A Loop Tryptophan and Its Neighbours: Redesigning a Small Binder Against a Flavin Reductase Like Domain

W117 is the most distinctive residue of this site: a tryptophan, large, flat and mostly greasy, on a loop of the target. Beside it sits Y118, a second aromatic residue, followed by the small polar pair S119 and S120, with S123 a little further along. A different stretch of the target, running from V34 through E36, N37 and G38 to E40, supplies the rest of the surface and brings two negative charges. A partner therefore meets aromatic, polar and acidic chemistry within one footprint.

The target is a flavin reductase like domain protein from an unclassified member of the Bacteroidota. Target sequence: MKRIHDFEALASRYRANLINSIPGFKSVSLVGTVNENGVENLAIFNSFFHIGANPPLLGMVFRPEGEVERHTLENIRKTGCYTINHLNKDIVVKAHHTGAKFPSDTSEFKACGLTPWYSSTHSAPYVMESSIRIGMKLQSEMPVAANNTLILIGAVTEIWLSEDFLSEDGFVDLALAGTLAGSNLDAYYEASKLVRLSYPKPDAIPSQI

The binder is a minibinder of 72 residues, built from helices and short loops. Starting binder sequence: SRAAREVLGLSKYLLLTILKDPGSLKNMDLSEEEKAVARRLVAFARREGFDPNSPGFRVADATEAFARKELG

Predicted complex (target, then binder):
């Protein structure tokens, strides 16, 4: 076992890789937005999390300091709308490329070879090549003063997916859908489902479901 | 018509996307009747001088004029 401590003494890139990879497998997705002038934007984000099912809320983390993430955040603040689009192995290289610092007048859809798709009931573009697409409406923002990050909370307004991935009880089989997990800012993983278990009770061993 | 109501009920951002790039219609979850109405709106806007790239452009100005003059 190796003990790592005294994080301020670590080289900056080494510390970043260490801290960004230790939280475990992360939800990674493409975020689609449009600005007030109809210019489409697309960017990869590596920190999504579930907040609650009722109301249906998802969170994500922004570092809004002079970067690609700032364009996405500006569009969300102005329009109130965005999309979350799961990655798959067929688009992962293109999705990763959206993290580059493209000029503000450039659509990452075109620059990275991804196709915008629109629901008639949502304002922001989805990614056509994504198998699970989530429509989002801005709910609230929670600043983190310690390191100037922002937690953005969105309400789920619609979900687009194949019935093949959706069980009768509402469970979405992400492994069957080919949804990738992330680690750090540059590692991507295919997942396989190990098991689903019954609701835990203190007096019974959970069974497989 | 129902198709016309659906198109005019789209968000201002989606209508702006259509008006600025009509080719985007092929990648929208709209019926063929709705896409036909949207194409008529685009043609109307161009004919009547509504320029979606103009700084003062308002989507509502184009859609309200379209409803009055084309849909009666």
């Amino acid at each position: 076992m190796k003990r790592i401590h005294d994080f301020e003494a670590l080289a900056s890139r080494y510390r970043a890789n260490l801290i960004n990879s230790i939280p475990g497998f992360k939800s990674v997705s493409l975020v689609g937005t449009v600005n007030e002038n109809g210019v489409e934007n697309l960017a990869i984000f590596n920190s999504f999390f579930h907040i609650g099912a009722n109301p249906p809320l998802l969170g994500m983390v922004f570092r809004p300091e002079g970067e690609v993430e700032r364009h996405t955040l500006e569009n969300i603040r102005k329009t109130g709308c965005y999309t979350i689009n799961h990655l798959n192995k067929d688009i992962v290289v293109k999705a990763h490329h959206t993290g580059a610092k493209f000029p503000s007048d450039t659509s990452e859809f075109k620059a990275c070879g991804l196709t915008p798709w629109y629901s008639s009931t949502h304002s922001a573009p989805y990614v056509m090549e994504s198998s699970i697409r989530i429509g989002m409406k801005l709910q609230s923002e929670m600043p983190v003063a310690a390191n100037n990050t922002l937690i953005l909370i969105g309400a789920v307004t619609e979900i687009w997916l194949s019935e093949d991935f959706l069980s009768e009880d509402g469970f979405v089989d992400l492994a069957l859908a080919g949804t990738l997990a992330g680690s750090n800012l540059d590692a991507y993983y295919e997942a396989s489902k190990l098991v689903r278990l019954s609701y835990p009770k203190p007096d019974a061993i959970p069974s497989q479901i | 018509s129902r198709a016309a109501r659906e198109v005019l009920g789209l968000s201002k951002y989606l209508l702006l996307t259509i008006l600025k790039d009509p080719g985007s219609l092929k990648n929208m979850d709209l019926s063929e009747e709705e896409k036909a109405v949207a194409r008529r709106l685009v043609a109307f806007a161009r004919r009547e001088g509504f320029d979606p790239n103009s700084p003062g452009f308002r989507v509502a100005d184009a859609t309200e004029a379209f409803a009055r003059k084309e849909l009666g």

In the starting model, the binder's L10, S11, Y13, L14, L16, T17 and K20 ran along one loop and helix 2, facing S120, S123, Y118 and the E36 to G38 stretch. Its N27, M28 and D29, at the end of helix 3 and in the loop after it, faced W117 and Y118. The structures are all models and the effects on binding are computed estimates; no experiment has tested either. Each mutant below was compared with the baseline, meaning the best design up to that point.

The first mutant combined L16N + K20L + N27V, two edits on helix 2 and one on helix 3. Here's my read on the trio: probably a loss in affinity, and a large one. In the baseline, L16 packed against the target's N37 and G38, K20 hydrogen-bonded to the backbone of N37, and N27 lay against W117 and M128. The mutant could not be placed reliably on the target, so its new contacts are unknown. Putting a polar side chain at 16 probably weakened a greasy contact, but the three edits cannot be separated. The baseline was kept.

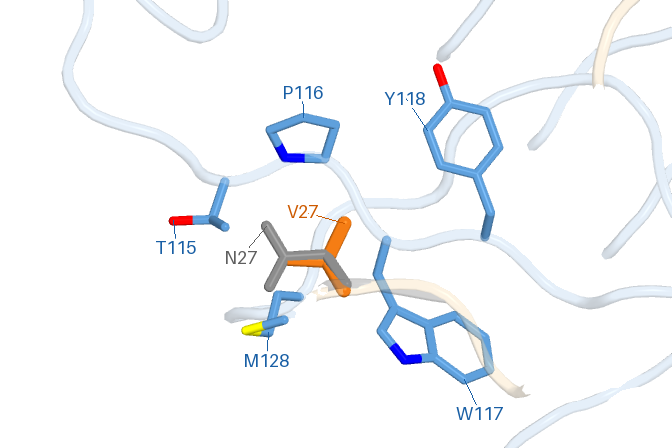
Close-up of N27V near the target's W117, Y118 and M128, with the old side chain in gray, the new one in orange and the target's residues in blue. Each close-up shows one of several predicted models, with close polar atoms joined by dashes; the text goes by what most predictions agree on, which may be fewer bonds.

The next mutant carried Y13M + L16Y + N27M. As long as these three edits were included, the binder was predicted to underperform the baseline by a wide margin. Y13 had touched the target's E36, T79 and S123, while L16 and N27 held the places already described. Again the model gave no dependable pose. Tyrosine is much bulkier than leucine, so crowding at 16 is a possible cause, though any of the three edits could be responsible. The starting design remained the baseline.

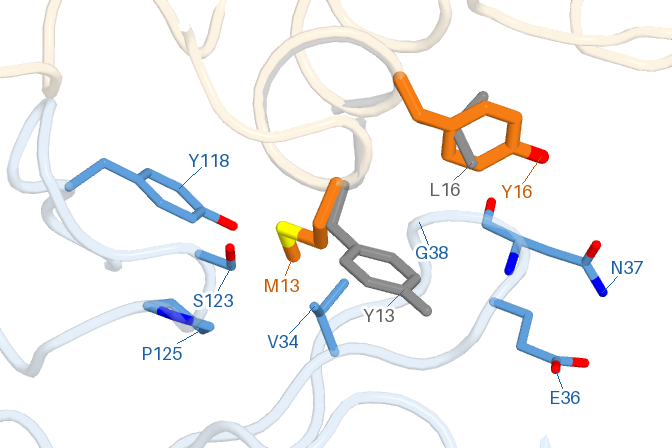
Close-up of Y13M and L16Y, modelled onto the earlier pose, near the target's E36, N37, G38 and S123.

L14R changed a single residue on helix 2. Judged against the baseline, the mutant's predicted hold on the target was far looser. L14 had rested on Y118 and S120, a small greasy contact at the heart of the site. Arginine is longer and carries a positive charge, which probably suits that snug position badly. No trustworthy placement emerged to show where the new side chain would go, and the edit was dropped.

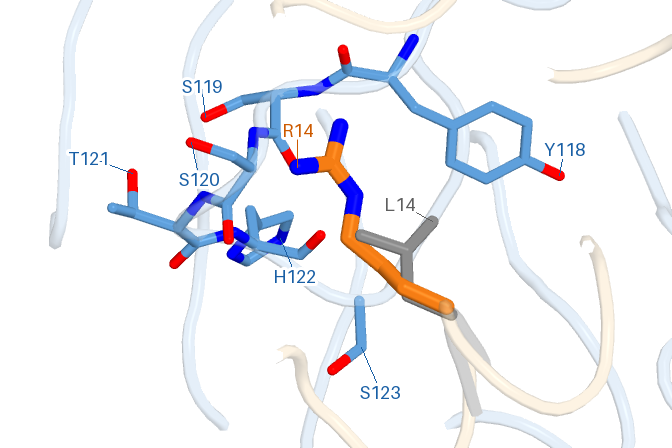
Close-up of L14R, modelled onto the earlier pose, near the target's Y118, S120 and S123.

L10K altered the loop just before helix 2. Relative to the baseline, it was predicted to make the binder a much poorer binder of the target. L10 had packed on S120. Lysine can reach as far but ends in a charge, and no acidic target residue is recorded as a partner for L10, so the likely cost was a greasy contact given up without a replacement. The mutant's pose was too uncertain to check this, and L10 stayed.

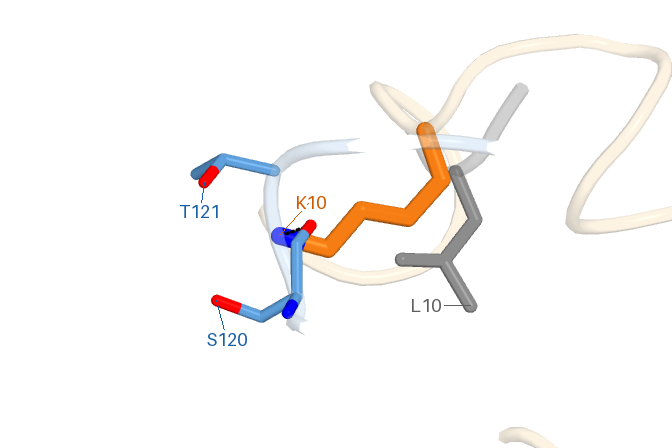
Close-up of L10K near the target's S120 and T121.

L14V returned to helix 2 with a milder substitution, greasy for greasy. Here's my read on it: probably a loss in affinity, again a large one. The original leucine had filled space against Y118 and S120. Valine is shorter, and probably left part of that contact empty. The model did not settle on a convincing pose, so this remains an inference. L14 was retained.

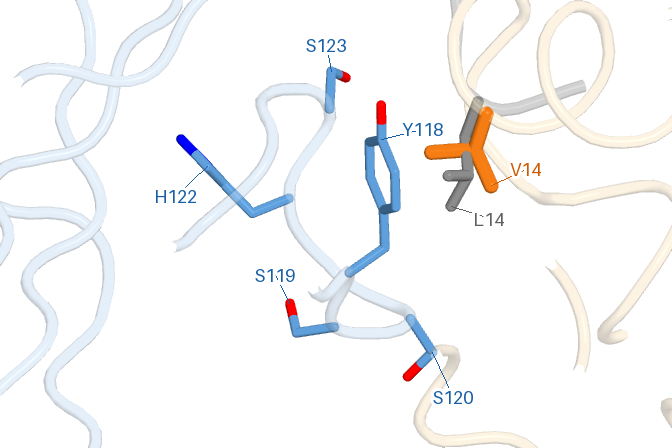
Close-up of L14V near the target's Y118, S120 and S123.

A43E placed a negative charge on helix 4. As long as it was included, the binder was predicted to track the baseline closely. Neither the original alanine nor the new glutamate had a steady contact with the target, which fits the flat result: a side chain away from the interface has little direct say in binding. With nothing gained, the edit was not carried forward.

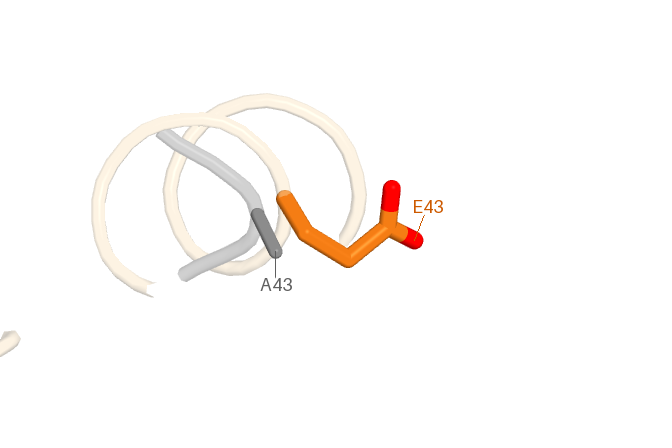
Close-up of A43E on helix 4, where no target residue lies close enough to be drawn.

N27M tested position 27 on its own. Judged against the baseline, the mutant's predicted hold on the target was far looser. N27 packed on W117 and M128, and its backbone hydrogen-bonded with Y118. Methionine is greasier and might seem a natural neighbour for tryptophan, yet the model lost its confident placement. The polar character of asparagine probably matters here, although the contacts alone do not show why. The baseline kept N27.

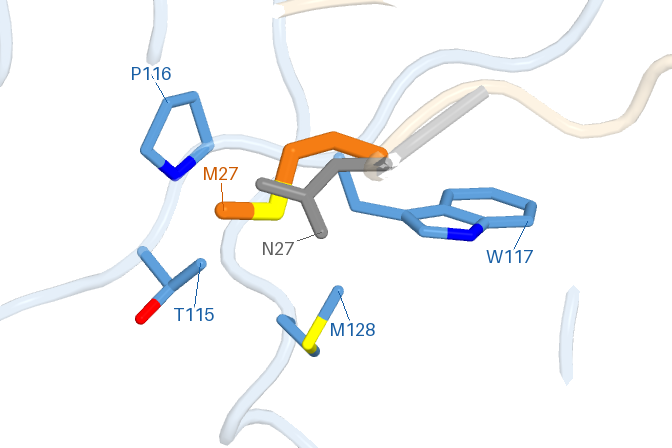
Close-up of N27M, modelled onto the earlier pose, near the target's W117 and M128.

The next mutant joined L10Q + Y13F + L30F. Relative to the baseline, the combination was predicted to make a much poorer binder of the target. L10 had packed on S120, Y13 had met E36, T79 and S123, and L30, in the loop after helix 3, had only a marginal contact with S120. Replacing greasy L10 with polar glutamine may have hurt, as charge at that position had seemed to, but the mutant does not isolate it. None of the three edits was kept.

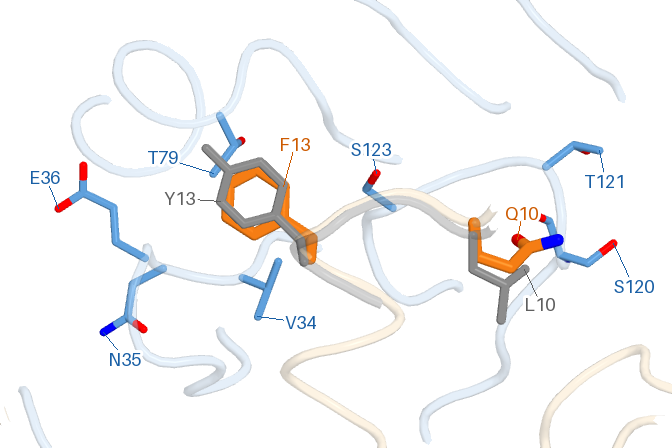
Close-up of L10Q and Y13F, modelled onto the earlier pose, near the target's E36, T79, S120 and S123.

K20T shortened a side chain on helix 2. Here's my read on it: probably a loss in affinity, and a large one. K20 had reached the backbone of N37 with a hydrogen bond and packed against the same residue. Threonine is far shorter, so it probably could neither make that reach nor offer much surface in its place. No firm pose was available to confirm this, and K20 remained.

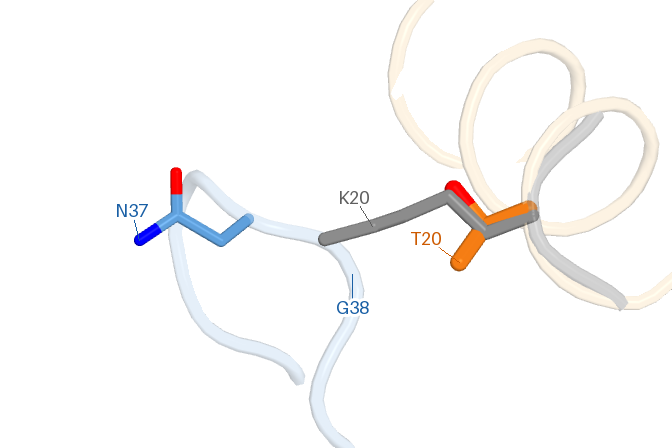
Close-up of K20T, modelled onto the earlier pose, near the target's N37 and G38.

Y13L exchanged an aromatic residue on helix 2 for a smaller, wholly greasy one. As long as it was included, the binder was predicted to outbind the baseline, by a clear margin. The leucine kept all three of the tyrosine's contacts, with E36, T79 and S123. Since the list of partners did not change, the gain may come from losing a polar hydroxyl that had no recorded hydrogen bond. Y13L was carried forward, and the design containing it became the new baseline.

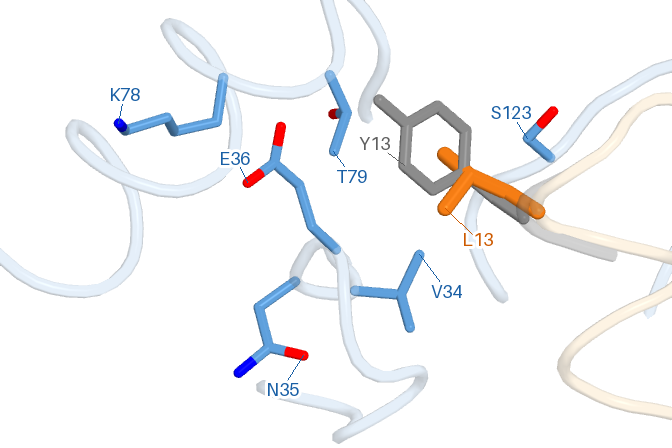
Close-up of Y13L near the target's E36, T79 and S123.

D29T was then tried on that design, in the loop after helix 3. Judged against the new baseline, the mutant's predicted hold on the target was far looser. D29 packed on W117 and W160, and its backbone hydrogen-bonded with Y118. Threonine removes a negative charge, but no recorded contact depended on that charge, so the contacts do not explain the size of the loss. The mutant had no dependable pose to consult. D29 stayed for the time being.

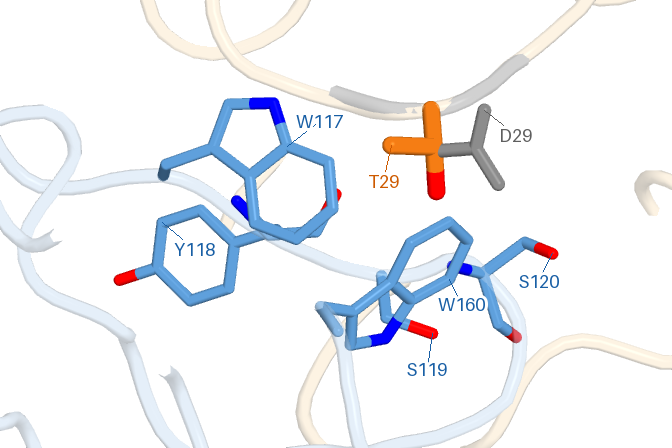
Close-up of D29T, modelled onto the earlier pose, near the target's W117, Y118, S120 and W160.

L14I made the gentlest possible change at position 14, since isoleucine has the same atoms as leucine in a different arrangement. Relative to the baseline, it was nonetheless predicted to make a much poorer binder of the target. L14 still rested on Y118 and S120 before the edit. With size and greasiness matched, the likeliest difference is shape: isoleucine branches closer to the backbone. Its pose could not be trusted, and the leucine was kept.

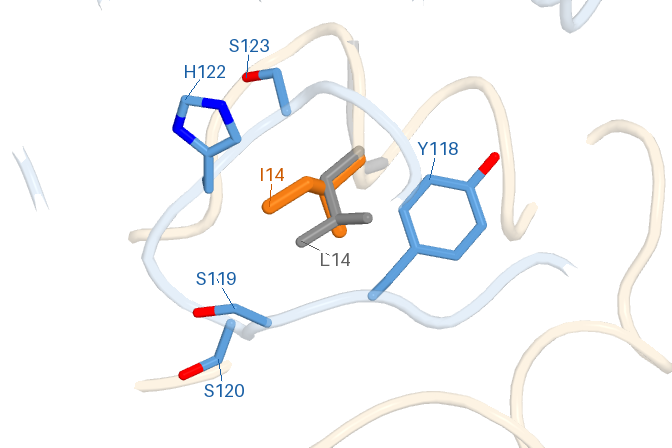
Close-up of L14I, modelled onto the earlier pose, near the target's Y118, S120 and S123.

The next mutant brought together L10R + S11A + T17G. Here's my read on the set: probably a loss in affinity, and a large one. L10 had packed on S120, S11 had hydrogen-bonded to S123, and T17 had packed on Y118. Alanine cannot make a side-chain hydrogen bond, and glycine has no side chain to pack with, so each edit plausibly removed something. How much each one cost cannot be told from the combination. The baseline was unchanged.

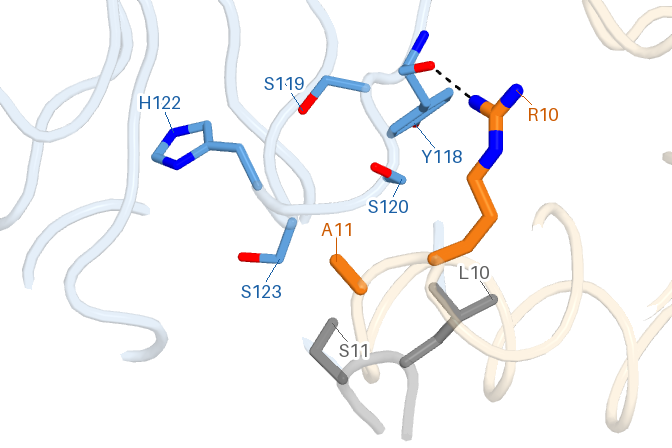
Close-up of L10R and S11A near the target's Y118, S120 and S123.

T17R took the same helix 2 position in the opposite direction, toward length and charge. As long as it was included, the binder was predicted to outbind the baseline clearly. The threonine had only packed on Y118. The arginine kept that contact and added a salt bridge with E40, along with hydrogen bonds to the backbone of G38 and to Y118. A positive side chain meeting a negative one is a plausible source of the gain. T17R joined Y13L in the new baseline.

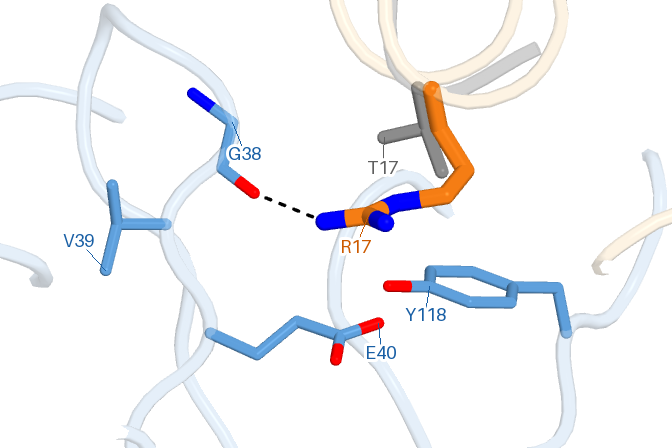
Close-up of T17R near the target's G38, E40 and Y118.

The mutant that followed carried K20R + M28R + L30K. Judged against the baseline, its predicted hold on the target was far looser. K20 hydrogen-bonded to the backbone of N37, M28 packed on the aromatic Y118, and L30 lay at the edge of S120. The edits put new positive charge at 28 and 30, where greasy side chains had been, which may be the trouble. The model offered no reliable pose, and the edits cannot be told apart. All three were discarded.

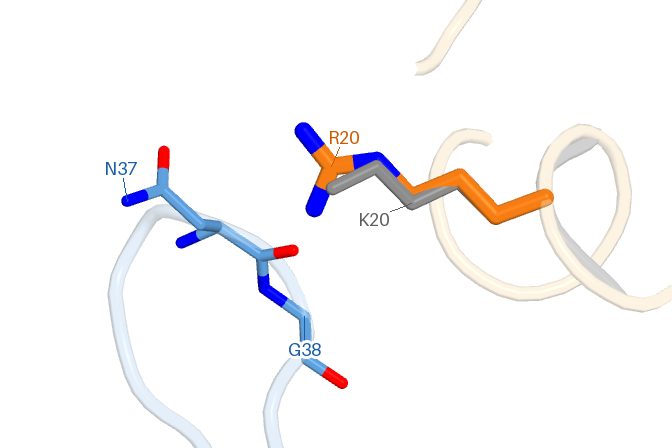
Close-up of K20R, modelled onto the earlier pose, near the target's N37 and G38.

Next came K20L + M28F + D29T. Relative to the baseline, the trio was predicted to make a clearly better binder of the target. L20 lost the hydrogen bond to N37 and kept only slight contact with N37 and G38. F28 stayed packed on Y118, now as one aromatic residue against another. T29 kept its backbone hydrogen bond with Y118 and its packing on W117 and W160, while adding contact with S119 and a side-chain hydrogen bond to the backbone of S120. Nearby, L13 gained contact with V34 and L14 with S123. The new contacts around T29 probably helped, yet D29T had fared badly alone in an earlier background, so the credit belongs to the group. All three edits entered the baseline.

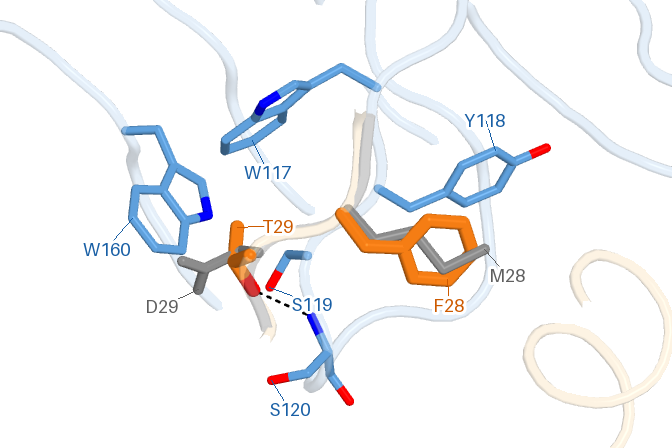
Close-up of M28F and D29T near the target's W117, Y118, S120 and W160.

F28Y added a single hydroxyl to the new phenylalanine. Here's my read on it: probably a loss in affinity, and a large one. Y28 still packed on Y118, and T29 even gained a hydrogen bond to S120, so the contacts do not account for the result. One possibility is that the extra polar group was poorly accommodated. The phenylalanine was kept.

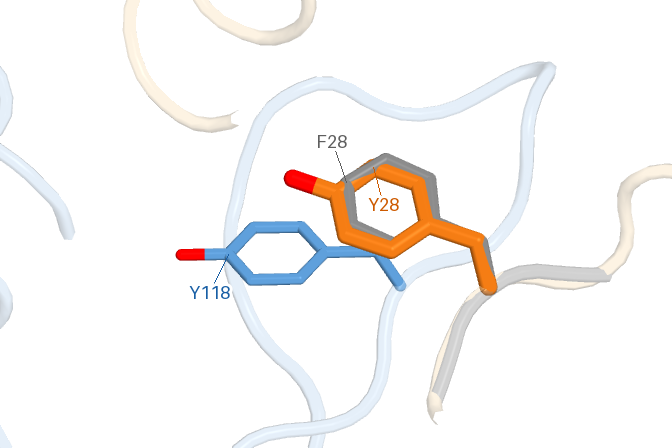
Close-up of F28Y near the target's Y118.

The best design overall was therefore the starting binder with Y13L + T17R + K20L + M28F + D29T, predicted to bind far better than the start. Final binder sequence: SRAAREVLGLSKLLLLRILLDPGSLKNFTLSEEEKAVARRLVAFARREGFDPNSPGFRVADATEAFARKELG

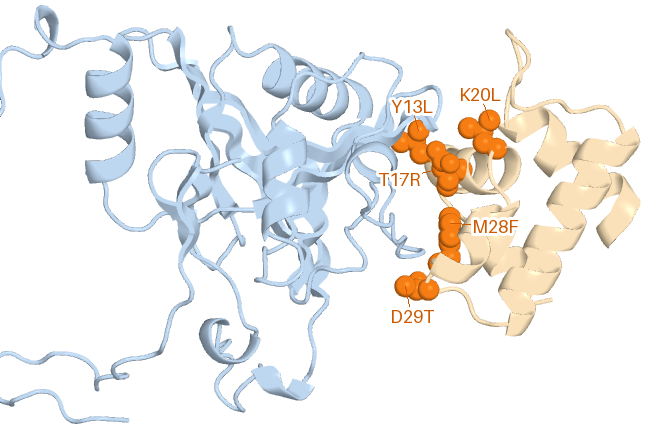
The whole final complex, with the target in pale blue, the binder in pale orange and the side chains that differ from the start shown as orange spheres.

What this target wants, as far as the predictions go, is a greasy ridge framed by a few well-placed polar contacts. Position 14 carries the centre, against Y118, S120 and S123, and the models favor leucine itself: arginine, valine and isoleucine each fell far behind. Position 10 also favors leucine, with lysine failing alone and glutamine and arginine failing in company. At 13, leucine suits the patch formed by V34, E36, T79 and S123. At 17, a long positive side chain is favored, because it can pair with E40 while still touching Y118.

Around the target's aromatic loop, asparagine at 27 is favored beside W117, and methionine there is best avoided. At 28, phenylalanine is favored over tyrosine against Y118. Threonine at 29 looks useful only with its companions, since it failed alone in an earlier design. Leucine at 20 carries the same caution: it appeared in one poor combination and one good one, while threonine there did badly by itself. Leucine at 16 and serine at 11 were changed only within losing groups, so keeping them is the cautious choice rather than a proven need. Above all, the predictions advise against placing charge where a greasy side chain meets the serines or Y118, and in favor of placing it where an acidic partner such as E40 is within reach.